Substitutions in a minibinder against an Hcp1 family protein

The starting design is an 87-residue minibinder that lays two helices against its target, an Hcp1 family type VI secretion system effector. All structures and binding outcomes here are predicted, not measured.

Target sequence: MSNPAYLWLTDENDSPIIGSCLMPTRTGSIELRAVNHHVWLPTDNNTGKLTGTRLHTPVKIQKEFDRTTPLLFRALCEGRTLRSATLKMYRINEAGLEVEYFNIAMANIKITAITPNLHPAGMTSTHLEDIDFRYETITWIYTEGNIMYRDSWNDRCCAW

Starting binder sequence: HHLSEAELQRERRERQELEEAWADFQQLKVEMQQFLRQYEQRFAEIGMGGASEEELRRYRQLKQGFKGFLAYMPAFKQVLDWYRANF

Structure prediction before any mutation:
């Protein structure tokens, strides 16, 4: 079963960037069509030993073109730091209700890419764009039990 | 006849938001052109070697961003034109 995801953004002054979502309890968010992210550990191919600490990559989201598109493009072109980006993932509980179960909170984000994904004309669901978020810090939050882990893009363990 | 009244209202609202966003894109284009011209005039006056590292970084970022912006505008316009034709 497909689980919906939504994104809340704030600008460099910590003011909300209002998305197009009108769903109750999620109003003003950006509805996401896809989220892609990975963090990985480099190893030496000859020895299998770790050659450094984990490496972060941007969080990539996919959304429809909407009112936020020029605002995000301005942030990209002018190098503005967005203060926060909160991604909330929902699942269907035993009572058939949508509830938050996993959240990703990012702070001090640069947008590093905006990429249109145009498909054959006449299909609204094919007018999508990918946005890449390069964060300074990230927190993964499993809502049941409030289990969370925070990390940062900069690796203080291995490099200065 | 295939979309409910609520669905039609949502699509018309999306169109209106895209119209407003298009106007914002056009204004952003003007602003970026103005900043680029200001940098280029300054560099013509003082030479590239007279500019600070921060000024050069900001200029390069803006110039690269503007190139991407110009390539993106037709894609956005295509989506808007679709909404204009259908809603």

On binder helix 1, L18, A21, F25, L28 and M32 run from target loop residue F65 along the target helix spanning T69 to C77. Binder E17 hydrogen-bonds to target S20, and binder E31 pairs with target R74. On helix 2, binder Y72 sits among target F65, T69, F73, I114 and P116 and hydrogen-bonds to target E129, flanked by binder F69, F76 and V79. Each variant is made from, and compared with, the parent sequence, meaning the best design so far.

Variant 1. The predicted outcome of E to K at position 14 is a large improvement in binding. The helix 1 glutamate has no stable partner, whereas lysine forms a salt bridge with target E64 and a hydrogen bond to the target F65 backbone. Complementing this acidic spot probably explains the gain. K14 is carried forward.

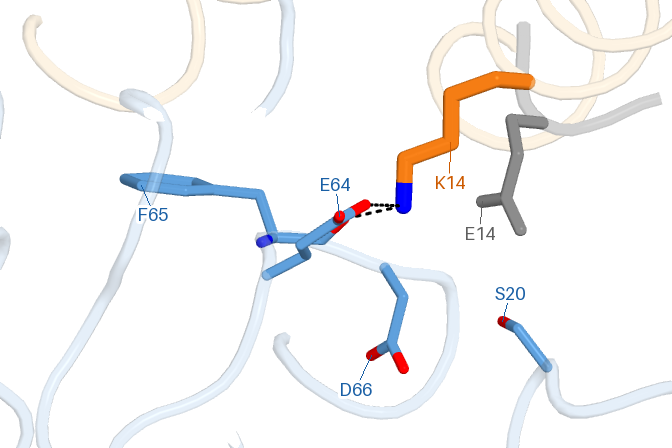
E to K at position 14, with the old side chain gray, the new one orange, and target S20, E64, F65 and D66 blue. Here and below, any dashes link polar atoms that lie close in one sampled model; some don't hold up in repeat predictions, and the text doesn't count them.

Variant 2. With G to D at position 65, modelled binding appears greatly diminished. The helix 2 glycine only grazes target L76 and C77. Aspartate presses against target C77, and binder L62 loses its contact there. The site may have little room for a side chain, especially a charged one. G65 stays.

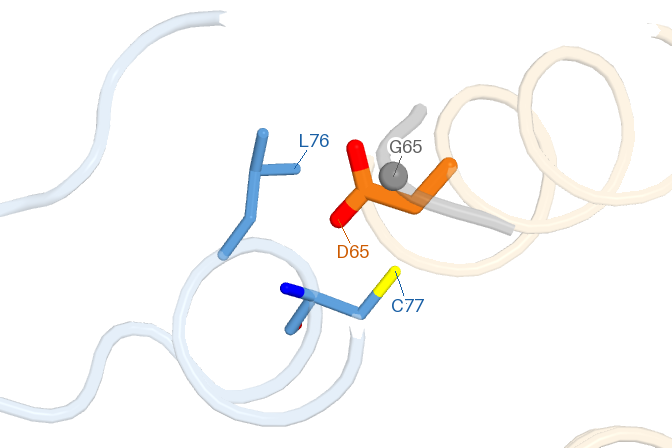
G to D at position 65, with target L76 and C77.

Variant 3. Combining F to H at position 35 with Y to I at position 72 is predicted to reduce affinity. Binder position 35 loses its faint touch on target E78. Isoleucine still reaches target F73 and P116, but not F65, T69, I114 or the hydrogen-bond partner E129. An underfilled aromatic site is a plausible cause, though the substitutions are not separated. Neither is kept.

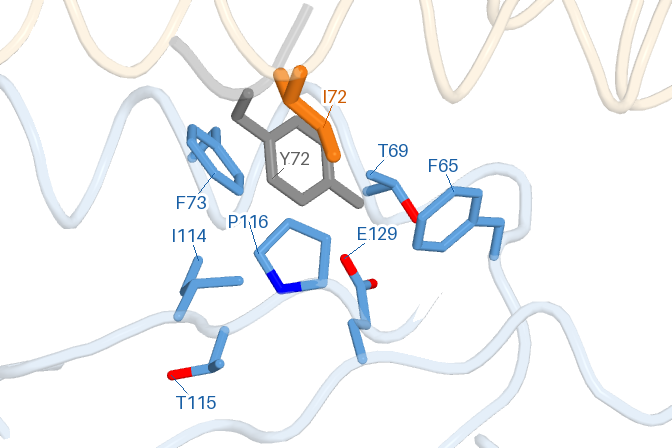
Y to I at position 72, with target residues including F65, F73, P116 and E129.

Variant 4. Following M to L at position 32, computed binding is enhanced. Both side chains rest on target C77 from helix 1, so the contacts do not explain the gain, though the less flexible leucine may cost less to hold in place. L32 joins the parent sequence.

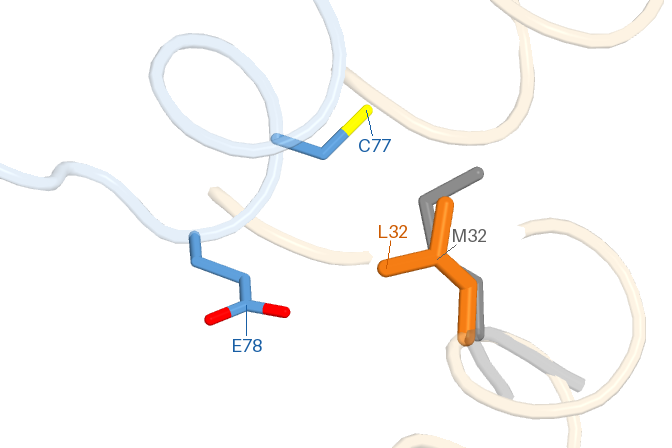
M to L at position 32, with target C77 and E78.

Variant 5. Against the parent sequence, E to Q at position 20 likely ties on predicted binding. On helix 1, glutamine leans on target R67, where glutamate has no lasting contact in this comparison. The added touch seems to be worth little, and E20 stays.

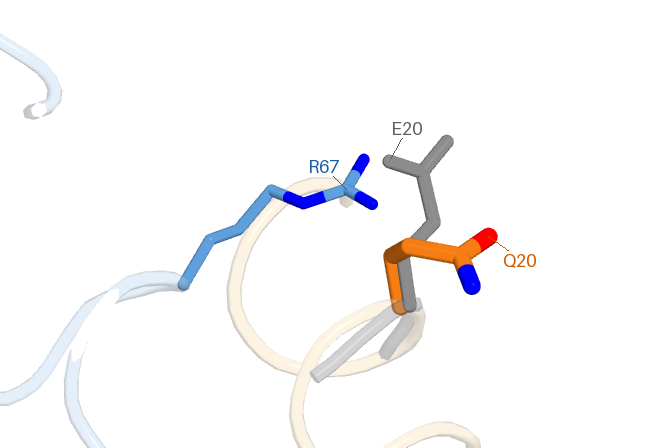
E to Q at position 20, with target R67.

Variant 6. The expected outcome of K to I at position 14 with L to W at position 28 is a large loss of binding. Isoleucine gives up the bonds to target E64 and the F65 backbone. Tryptophan keeps target R74 but loses F73, and binder L32 and L62 leave target C77. Both lost charge pairing and added bulk may contribute. Neither substitution is kept.

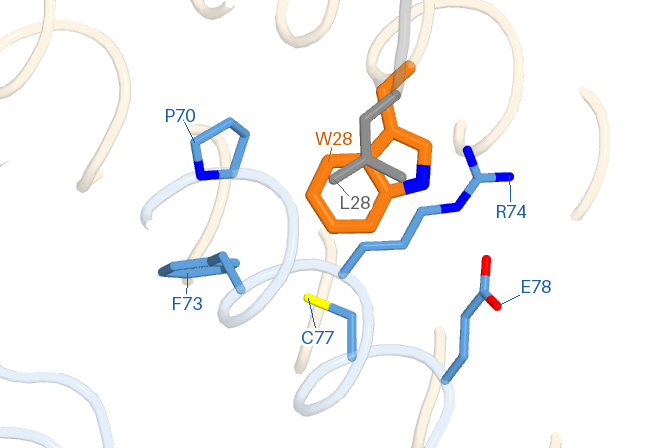
L to W at position 28, with target P70, F73, R74, C77 and E78.

Variant 7. With F to M at position 25 and F to K at position 35, modelled binding appears enhanced. Methionine retains target P70 but gives up T69 and F73. Further along helix 1, lysine turns a packing contact with target E78 into a salt bridge, despite the positive target R80 nearby. Binder E17 also gains a hydrogen bond to the target R67 backbone. The new charge pair may help, but neither substitution is tested alone. Both enter the parent sequence.

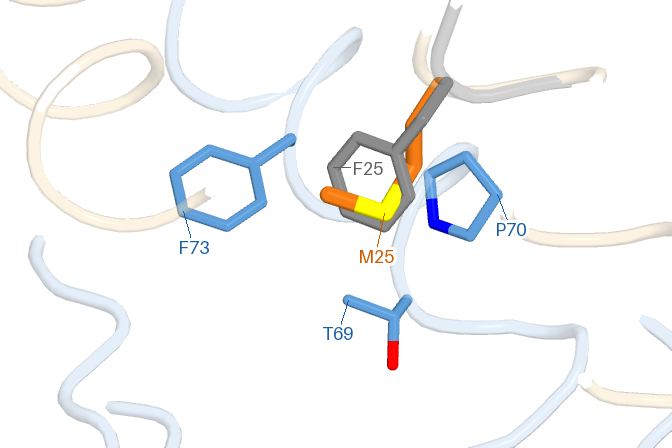
F to M at position 25, with target T69, P70 and F73.

Variant 8. E to D at position 31 is computed to be affinity-neutral. The shorter acid still bridges from helix 1 to target R74, suggesting that either length serves. E31 stays.

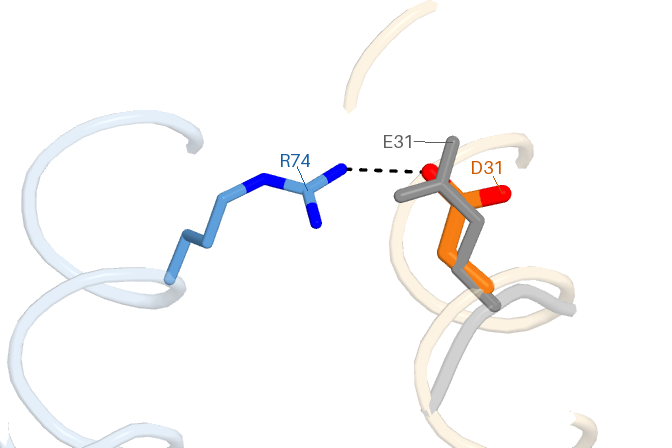
E to D at position 31, with target R74.

Variant 9. Following L to Q at position 18 and F to D at position 76, predicted binding is reduced. Glutamine stays against target F65 and adds a hydrogen bond to its backbone, while binder K14 and E17 lose their bonds to the target backbone. Aspartate abandons the phenylalanine's contacts with target F65 and T69. Together, these polar residues probably cover the hydrophobic patch less well. Neither is kept.

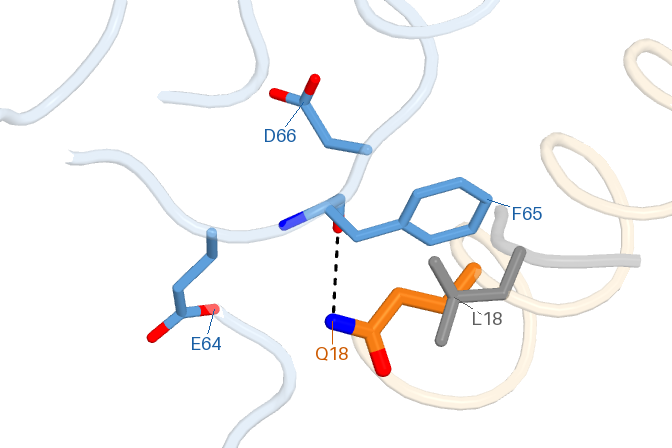
L to Q at position 18, with target E64, F65 and D66.

Variant 10. F to L at position 69 likely matches the parent sequence in computed binding. Either helix 2 side chain meets target F73, so an aromatic ring seems unnecessary here. F69 stays.

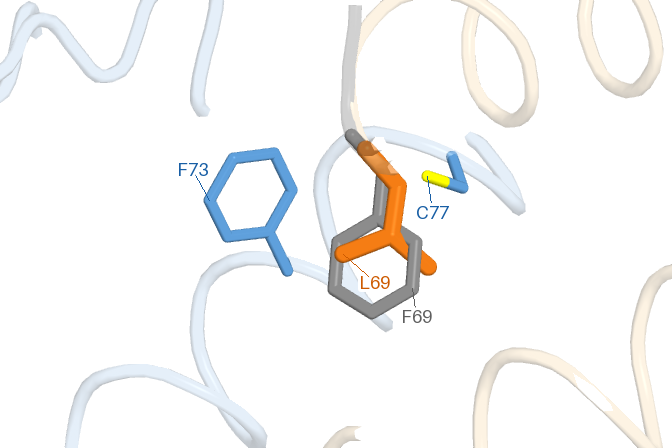
F to L at position 69, with target F73 and C77.

Variant 11. The predicted outcome of E to V at position 17 is essentially no change in binding. Valine still touches target D66 but loses the hydrogen bonds to target S20 and the R67 backbone. Less repulsion from target D66 and a new salt bridge between binder D24 and target R67 may compensate. E17 stays.

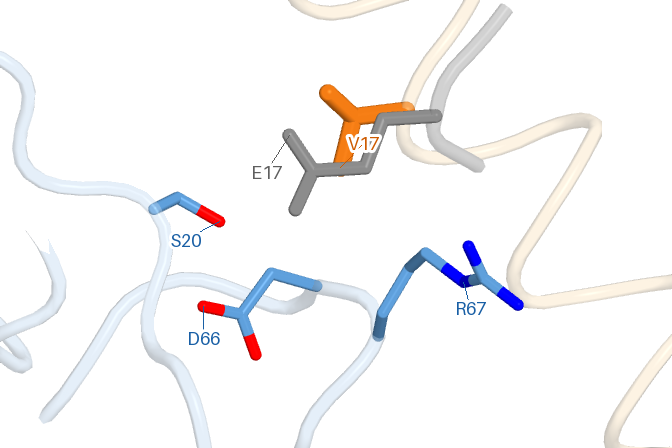
E to V at position 17, with target S20, D66 and R67.

Variant 12. With E to R at position 20, modelled binding appears unaffected. In the current parent sequence, glutamate forms a salt bridge with target R67, whereas arginine finds no steady partner. That bridge seems dispensable, but the substitution is not carried forward.

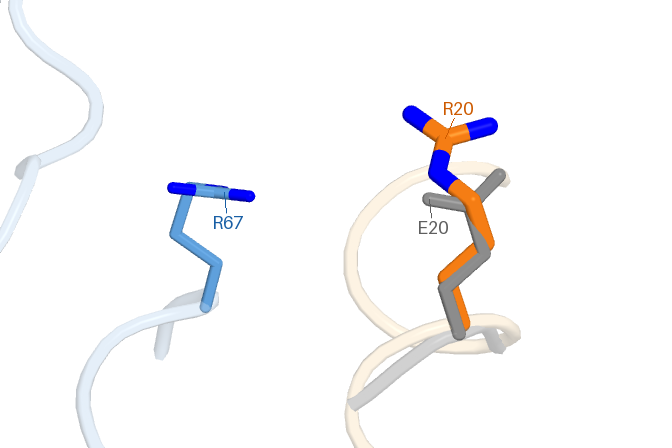
E to R at position 20, with target R67.

Variant 13. Pairing Q to M at position 78 with V to I at position 79 is expected to be affinity-neutral. On helix 2, position 78 only brushes target L118 either way. Isoleucine keeps the valine's contacts with target F65 and H127 and adds L118, without evident benefit. Neither is kept.

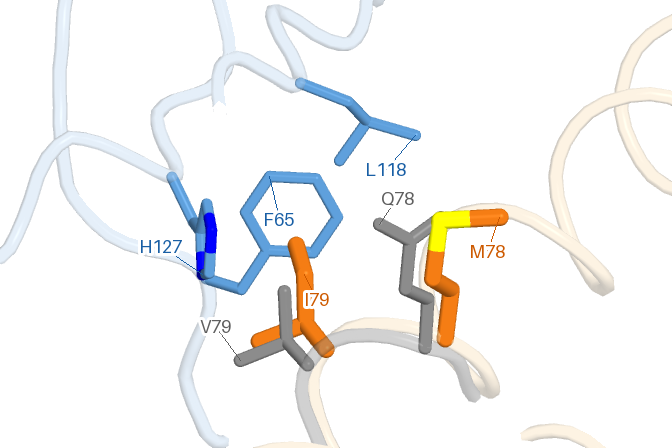
Q to M at position 78 and V to I at position 79, with target F65, L118 and H127.

Variant 14. Following L to W at position 8, predicted binding is about the same. Neither side chain engages the target from this early part of helix 1, which probably explains the tolerance. L8 stays.

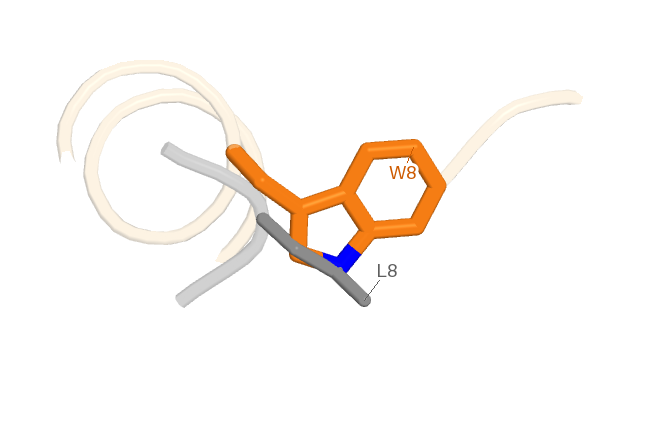
L to W at position 8, with no target residue near enough to draw.

Variant 15. Against the parent sequence, E to D at position 17 with Y to F at position 72 likely ties on modelled binding. Aspartate only skims target S20 and R67, losing the hydrogen bonds. Phenylalanine cannot hydrogen-bond to target E129 but preserves the tyrosine's packing. Read with variant 3, this suggests that the ring matters more than the hydroxyl. Neither is kept.

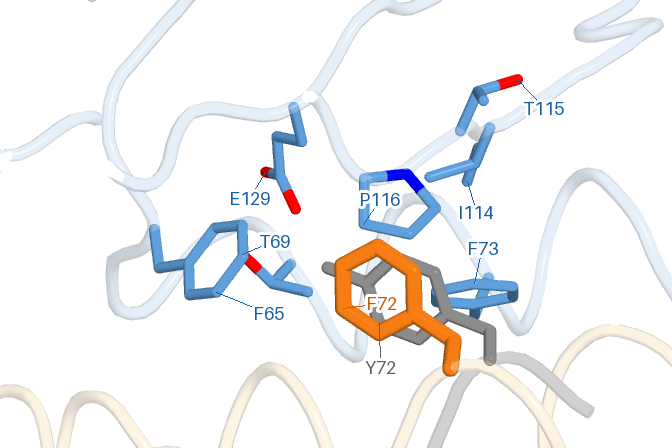
Y to F at position 72, with target residues including F65, F73, I114 and E129.

Variant 16. The computed outcome of A to R at position 75 is no appreciable change in binding. Both residues lie against target P116 and L118 from helix 2, and the added charge finds no partner. A75 stays.

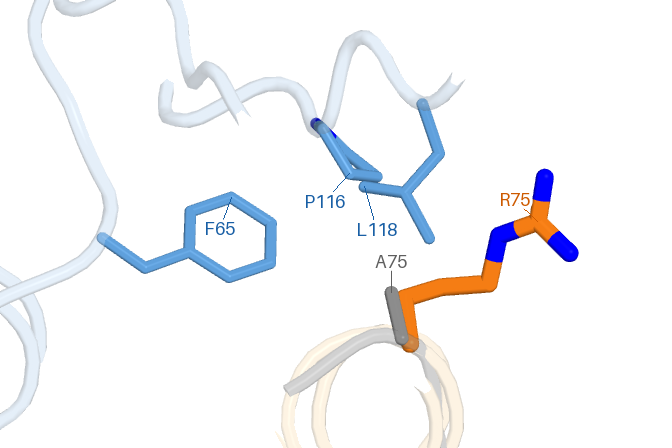
A to R at position 75, with target F65, P116 and L118.

The best design overall is variant 7, carrying K14, M25, L32 and K35. It is predicted to bind far better than the starting design, and its interface is modelled with confidence.

Final binder sequence: HHLSEAELQRERRKRQELEEAWADMQQLKVELQQKLRQYEQRFAEIGMGGASEEELRRYRQLKQGFKGFLAYMPAFKQVLDWYRANF

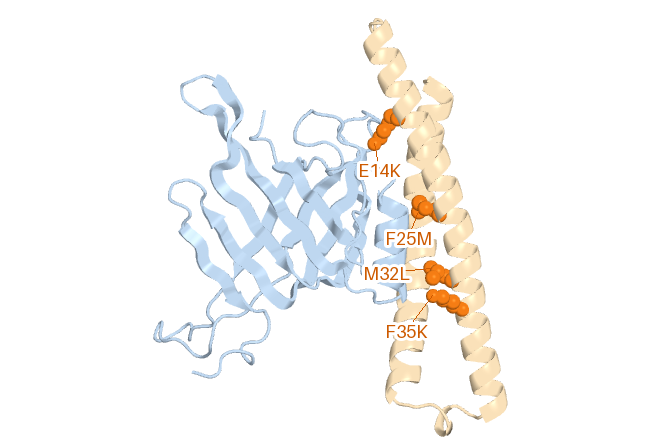
The final complex, with the target pale blue, the binder pale orange, and side chains that differ from the start as orange spheres.

The predictions favor a hydrophobic center with complementary charges at its ends. The clearest preference is lysine at binder position 14, facing target E64. At the other end, either acid at binder position 31 pairs with target R74, and leucine is preferred to methionine at position 32, against target C77. Binder K35, facing target E78, is supported only together with M25.

In the center, the models favor an aromatic ring at binder position 72 and nonpolar residues at 18, 76 and 79 around target F65, although that evidence comes from paired substitutions. Target F73 is covered by binder L28 and by either F or L at position 69. Binder positions 8, 17, 20, 75 and 78 tolerate the replacements tried.

The predictions argue most directly against aspartate in place of binder G65, beside target C77. They also disfavor the binder combinations I14 with W28, H35 with I72, and Q18 with D76, each of which sacrifices a salt bridge or central packing.